How does a binder grip a surface that mixes greasy side chains with charged ones? This site on the nascent polypeptide-associated complex protein of Picrophilus torridus combines a helix rich in methionine and arginine with strands bearing both polar and hydrophobic groups. The binder is a 123-residue nanobody with three binding loops, CDR1 to CDR3. All structures and outcomes here are model predictions, and experiments might show otherwise.

Target: MNPREIRRMMAQMGIKSTEMSDVKQVIFKGKDKDYIIDNASVTMIEAQGQKTFQVLGNLREVKKEVEQYSEDDIKLVMEQAKVTREKAIEALKAANGEPAQAILNLTS

Starting nanobody: QLQLVETGGGLVKPGGSLRLSCVVSGFLIFLRAMAWVRQAPGKELEWVSSIISFLGTTYYEDSVKGRFTISTDNAKNTLYLQMSSLKPEDTAVYYCARIPLDPDAPGDDIDHWGQGTQVTVSS

In silico complex, binder last:
Amino acid sequence: MNPREIRRMMAQMGIKSTEMSDVKQVIFKGKDKDYIIDNASVTMIEAQGQKTFQVLGNLREVKKEVEQYSEDDIKLVMEQAKVTREKAIEALKAANGEPAQAILNLTS
Amino acid sequence: QLQLVETGGGLVKPGGSLRLSCVVSGFLIFLRAMAWVRQAPGKELEWVSSIISFLGTTYYEDSVKGRFTISTDNAKNTLYLQMSSLKPEDTAVYYCARIPLDPDAPGDDIDHWGQGTQVTVSS
């Protein structure tokens, strides 16, 4: 098949390629980290009602703090020790997840 | 942005072999239909070979069947043309080309061209 024949066959099969030129950054939100692609070039391929995306660019990873503590425990430490959420999480980590110990460590 | 860069041309004796490479940036060749097109001195552009990587299909113009092989290395984003049993009539500038998949794209059946690489088959 020459290029003309291929182009027509692809159209008949419903295969379409779209450059998403207005997309400059792509963020994949992971459980433990985010994957960020800056200066992204994004192509969407549609076939048989499905969309597939190609992303080209420089990949960097940004680690997320994984919250291992209940919201109730975090709020208890915040309220009792009068600290920010971030400080409450730090104190819970240092206290092996024990809110009472975290509060004691922050208030001594 | 988009670049297609051909290499691997040169002077070769009849019966010889060459491998042309086309290094691609700005898009993945796996998601596209790609072609090799050639132009001999004073002649019109002639389609040589096509590949649709994501379908695993290849096509050849009749005069090159059995002598030329089109392939890709998707990890290197590179298109190849392996040429063997070369003849003087294969002398041409060889272009790497991308076939548009947009059915609404105007005009030609090729939307991007490389700069070309010269292949000369002579005694």
């Amino acid at each position: 098949m020459n290029p003309r024949e291929i182009r027509r066959m692809m159209a008949q099969m419903g295969i379409k390629s779209t450059e998403m030129s207005d997309v400059k950054q792509v963020i994949f939100k992971g459980k433990d980290k985010d994957y960020i692609i800056d200066n992204a070039s994004v192509t969407m391929i549609e076939a048989q009602g499905q969309k597939t995306f190609q992303v080209l660019g420089n990949l960097r990873e940004v680690k997320k703090e994984v919250e291992q503590y209940s919201e109730d425990d975090i709020k208890l430490v915040m309220e009792q020790a009068k600290v920010t959420r971030e400080k409450a999480i730090e104190a819970l980590k240092a206290a092996n997840g024990e809110p009472a110990q975290a509060i004691l460590n922050l208030t001594s | 942005q988009l670049q297609l860069v051909e290499t691997g041309g040169g002077l070769v004796k009849p019966g010889g072999s060459l491998r042309l490479s086309c290094v691609v940036s700005g898009f993945l060749i796996f998601l596209r239909a790609m072609a090799w097109v050639r132009q001999a001195p004073g002649k019109e552009l002639e389609w040589v070979s096509s590949i649709i990587s994501f379908l695993g299909t290849t096509y050849y113009e009749d005069s090159v069947k059995g002598r030329f092989t089109i392939s890709t290395d998707n990890a290197k984003n590179t298109l190849y043309l392996q040429m063997s049993s070369l003849k003087p009539e294969d002398t041409a500038v060889y272009y790497c080309a991308r076939i548009p998949l947009d059915p609404d794209a105007p005009g030609d059946d090729i939307d991007h061209w490389g700069q070309g690489t010269q292949v000369t088959v002579s005694s």

Numbering runs sequentially along each chain, without an antibody scheme.

## Mutant 1

If we change the nanobody's L to I at position 28, P to N at 100 and P to W at 103, does it hold on differently?

Result: Yes, it is predicted to hold far better, and all three changes stay. The starting design has no reliably modelled placement. Now I28 rests on target Q54 and L56, and N100 makes a backbone hydrogen bond with target R7. W103 covers target M10, A11, G14, I15 and K16, and hydrogen-bonds to the I15 backbone. No change can claim the credit alone.

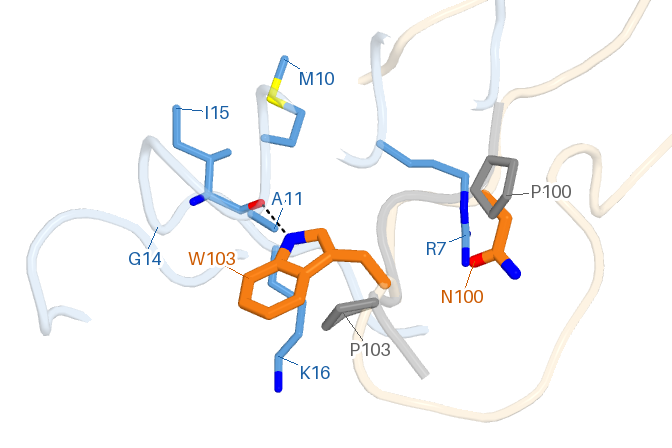
P to W at 103 and P to N at 100, old side chains gray and new orange, with target residues including R7, M10 and I15 in blue. These views use one predicted model apiece and draw its polar contacts as dashes; the text goes by what most predictions agree on, which may be fewer bonds.

## Mutant 2

Would I regret ordering Y to I at position 59, N to Y at 100 and W to F at 103?

Result: Probably; predicted binding is far worse. The nanobody no longer has a dependable placement. Previously Y59 touched target M1 and I6, N100 bonded to R7, and W103 bonded to I15. Phenylalanine lacks tryptophan's hydrogen-bonding NH, but any of the three changes could be responsible.

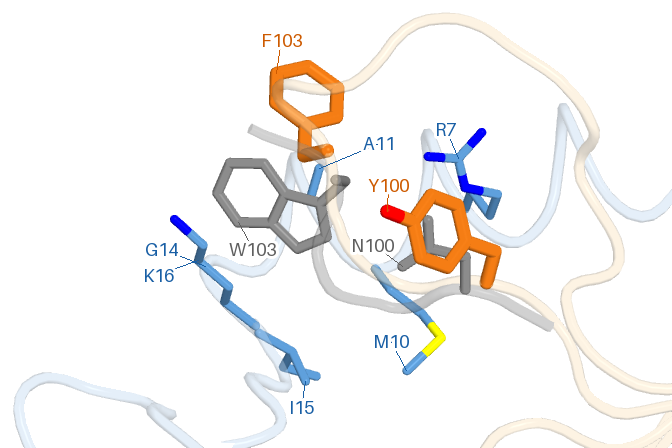
W to F at 103 and N to Y at 100, with target R7, M10 and I15.

## Mutant 3

Does L to S at position 31 tend to improve or spoil binding?

Result: It improves predicted binding and is kept. L31 lay against target I45 and Q54, whereas S31 hydrogen-bonds to Q54. A small hydroxyl plausibly suits that amide.

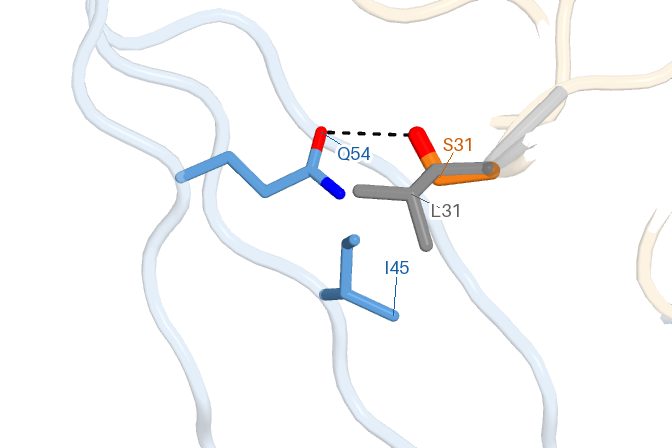
L to S at 31, with target I45 and Q54.

## Mutant 4

Is D to E at position 108 a gain-of-affinity change?

Result: No, computed affinity is about the same, so D108 stays. D108 grazes target R7, while E108 makes a backbone hydrogen bond with it. Binder G26 gains a bond to target S41, but I99 loses contact with R7, perhaps cancelling the gains.

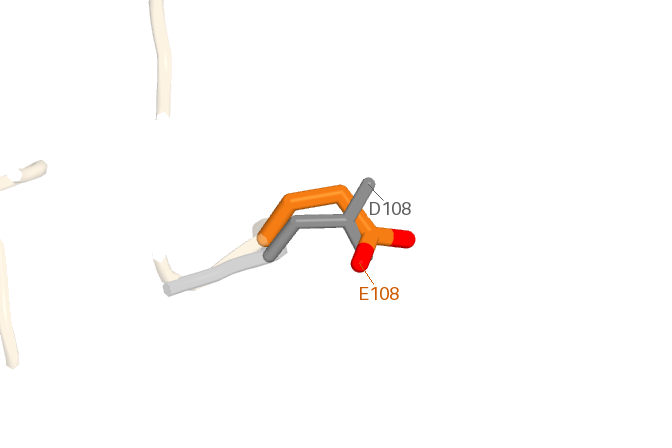
D to E at 108, with no target residue near enough to draw.

## Mutant 5

Is L to V at position 55 enhancing, neutral or detrimental?

Result: Detrimental to predicted affinity. L55 only brushes target M9, M10 and M13, and the shorter valine keeps no steady contact. Binder I28, I99 and W103 also lose packing on target L56, R7 and M10 respectively, despite new contacts elsewhere. Leucine's reach may help seat the nanobody.

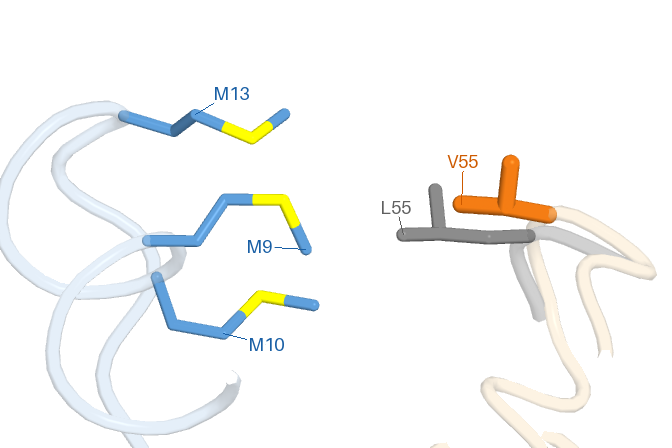
L to V at 55, with target M9, M10 and M13.

## Mutant 6

Where does combining I to L at position 28, S to N at 31 and W to P at 103 land against the best design so far?

Result: Far below it in the predictions. L28 trades target L56 for Q54, and N31 trades the Q54 hydrogen bond for contact with I45. P103 retains only K16 from tryptophan's patch, and binder D104 loses its salt bridge to that lysine. Losing the large ring is a likely contributor, though it is not tested alone.

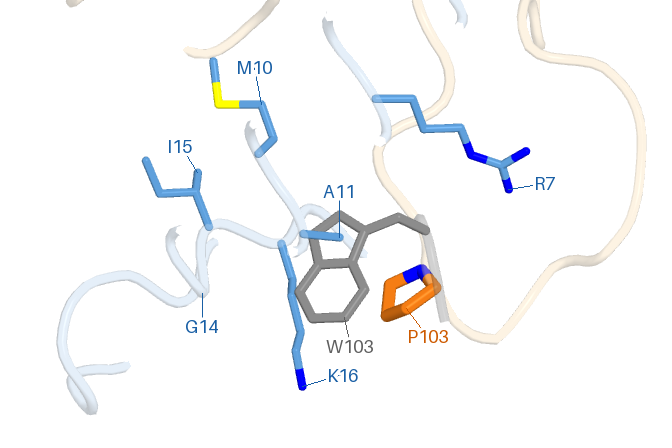
W to P at 103, with target M10, A11, I15 and K16.

## Mutant 7

With I to L at position 52, L to W at 55 and W to L at 103, does the grip change?

Result: Yes, the modelled grip is far weaker. L52 keeps target I6 and M10. W55 settles on target M10, M13 and I15, while binder F54 loses M10 and I15, suggesting that these neighbours compete. L103 still reaches the helix but gives up target G14 and I15, hydrogen bond included. The effects cannot be separated.

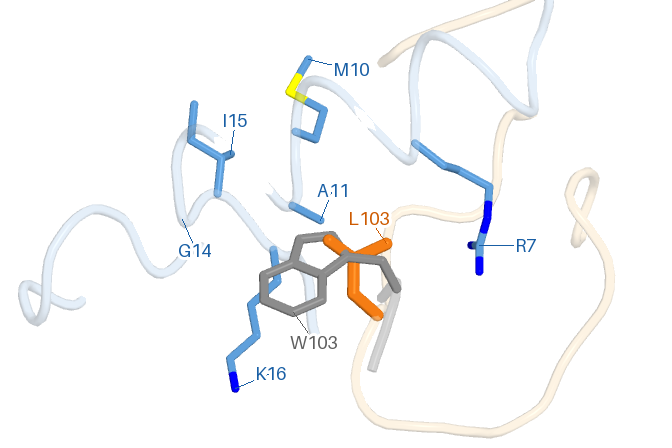
W to L at 103, with target R7, M10, I15 and K16.

## Mutant 8

Would ordering I to V at position 52, I to V at 99 and A to K at 105 be cause for regret?

Result: Not really; expected binding is about unchanged, and the mutant is set aside. V52 keeps target I6 and M10, while V99 keeps P3 and R7 but loses I6. Position 105 skims target R7 either way. New hydrogen bonds to target T18 and R7 may offset losses such as binder R32's salt bridge to E19.

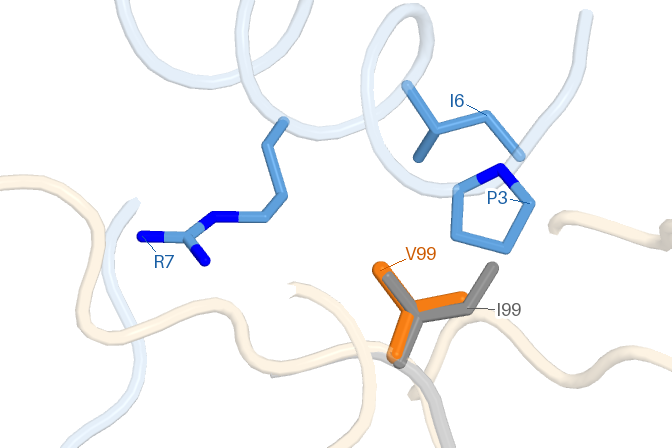
I to V at 99, with target P3, I6 and R7.

## Mutant 9

Could you tell me whether S to F at position 31 helps or harms binding?

Result: It is predicted to do neither, so S31 stays. The ring packs against target Q54 in place of the hydrogen bond, and binder F54 loses target I15. Polarity is apparently not essential here, and the contacts do not explain why leucine fares worse.

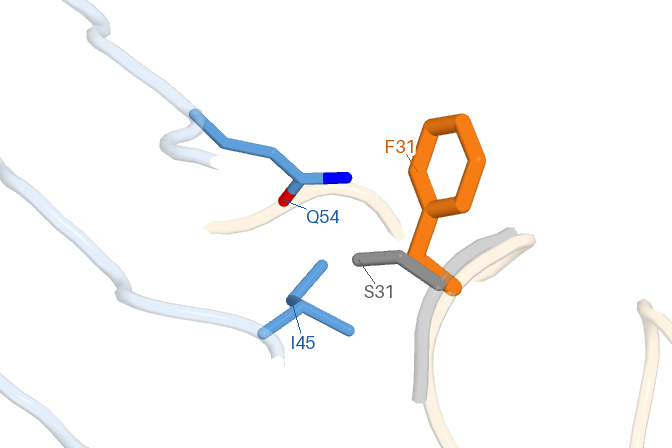
S to F at 31, with target I45 and Q54.

## Mutant 10

Does I to V at position 99 with D to E at 108 raise affinity?

Result: No, it reduces predicted affinity. V99 still touches target P3, I6 and R7, and E108 again bonds to R7. However, binder Y59 loses target I6, and W103 loses M10. Each change appears in an earlier neutral mutant, so this combination may be what loosens the helix packing.

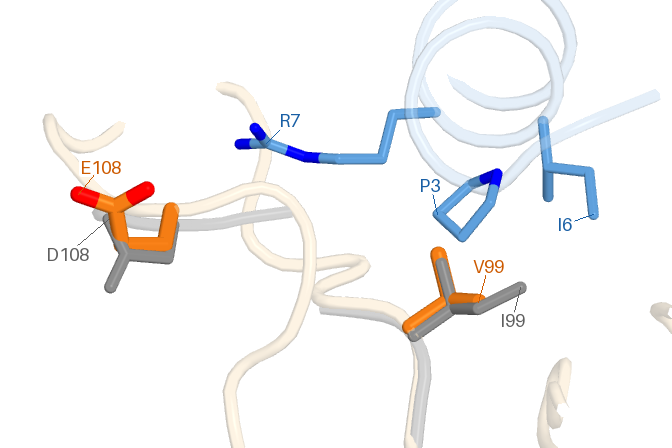
I to V at 99 and D to E at 108, with target P3, I6 and R7.

## Mutant 11

How would you classify R to Q at position 32 with I to V at 52?

Result: Enhancing for computed affinity, and both carry forward. Q32 keeps arginine's hydrogen bond to target S17 but drops the salt bridge to E19. V52 meets target I6 and M10 just as isoleucine did. These contacts do not explain the gain, and neither change is tested alone.

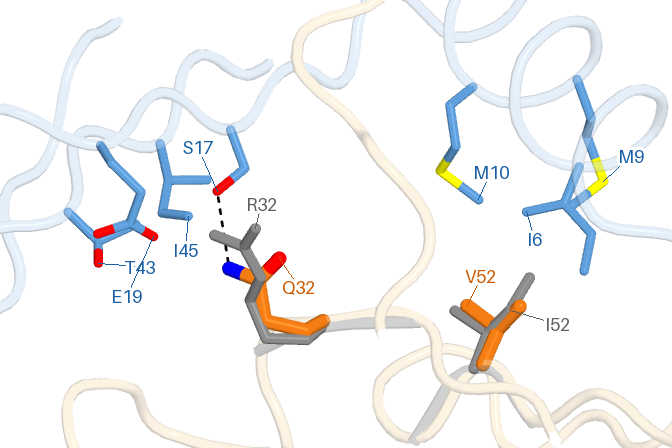
R to Q at 32 and I to V at 52, with target I6, M10, S17 and E19.

## Mutant 12

Where does D to Y at position 109 land relative to the best design so far?

Result: Below it in predicted binding. Both residues lie against target R4 and R7, but tyrosine exchanges the R7 salt bridge for a hydrogen bond to R4. Binder I99 also loses R7, and I28 loses target Q54. A negative charge probably suits the two arginines better.

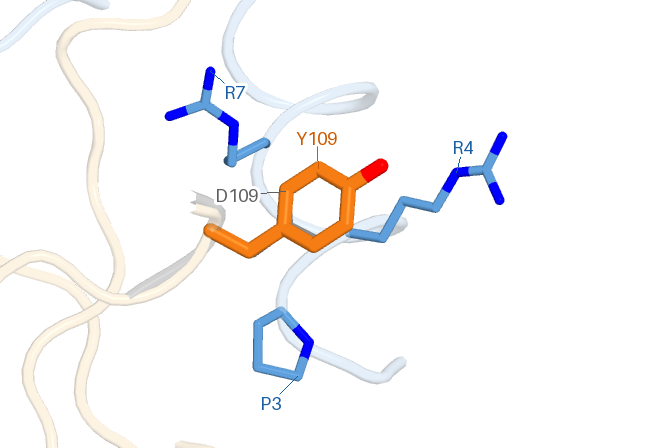
D to Y at 109, with target P3, R4 and R7.

## Mutant 13

If we change W to P at position 103 and D to E at 108, is the hold any different?

Result: Yes, it is predicted to weaken. E108 bonds to target R7, but proline again keeps only K16 from tryptophan's patch and cannot donate the hydrogen bond to I15. Since E108 alone is neutral in an earlier design, losing tryptophan is the likelier cause.

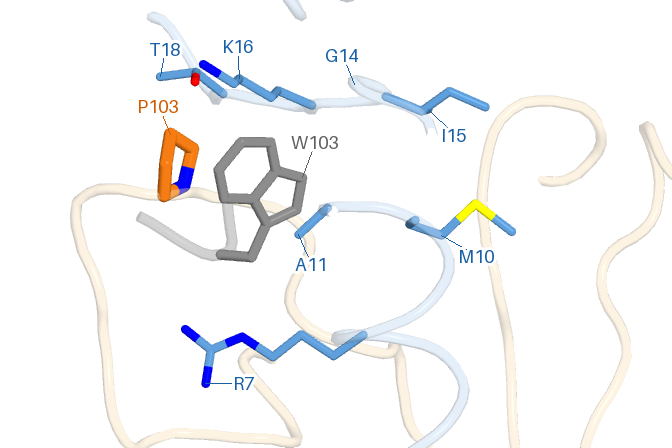
W to P at 103, with target M10, A11, I15 and K16.

## Mutant 14

Is F to L at position 54 something I'd regret ordering?

Result: Not really; predicted binding is about the same, and F54 stays. The ring rests on target M10 and I15, whereas leucine makes no lasting contact. Binder W103 also loses M10, but S31 gains target I45 and L55 gains M9, which may compensate.

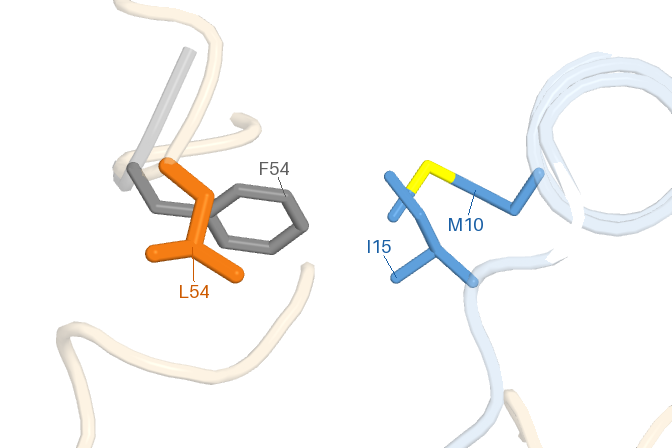
F to L at 54, with target M10 and I15.

## What does this target want?

The best design overall is mutant 11, predicted to bind far better than the start. It carries the new residues I28, S31, Q32, V52, N100 and W103.

Final nanobody: QLQLVETGGGLVKPGGSLRLSCVVSGFIIFSQAMAWVRQAPGKELEWVSSIVSFLGTTYYEDSVKGRFTISTDNAKNTLYLQMSSLKPEDTAVYYCARINLDWDAPGDDIDHWGQGTQVTVSS

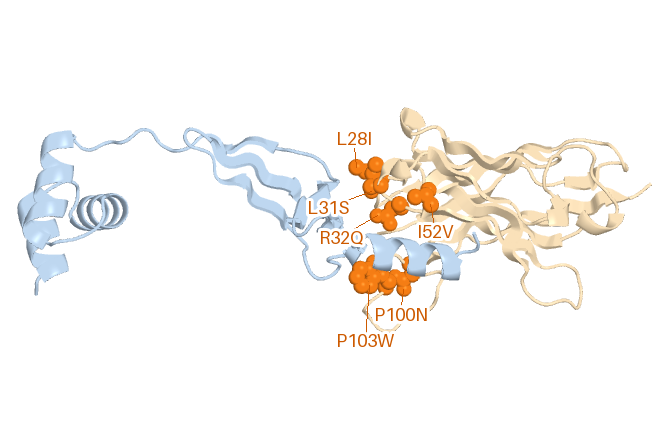
The final complex, target pale blue and binder pale orange, with side chains that differ from the start as orange spheres.

The predictions favor a CDR3 that spans helix and strand. Tryptophan at 103 supplies a broad ring and a hydrogen-bond donor, and every mutant replacing it fares worse, though always alongside other changes. Binder I99 and N100 meet target R7, while L101 and D102 pair with the backbone of target S17. Acidic D104 and D109 match target K16 and R7, and basic R98 matches E19.

Around this core, the favored design sets hydrophobic V52, L55 and Y59 against the target helix and I28 against L56. Polar S31 and Q32 bond to target Q54 and S17. Position 31 also tolerates phenylalanine, and 54 tolerates leucine.

The predictions argue against shrinking W103, shortening L55 to valine, trading D109's charge for tyrosine, or pairing V99 with E108.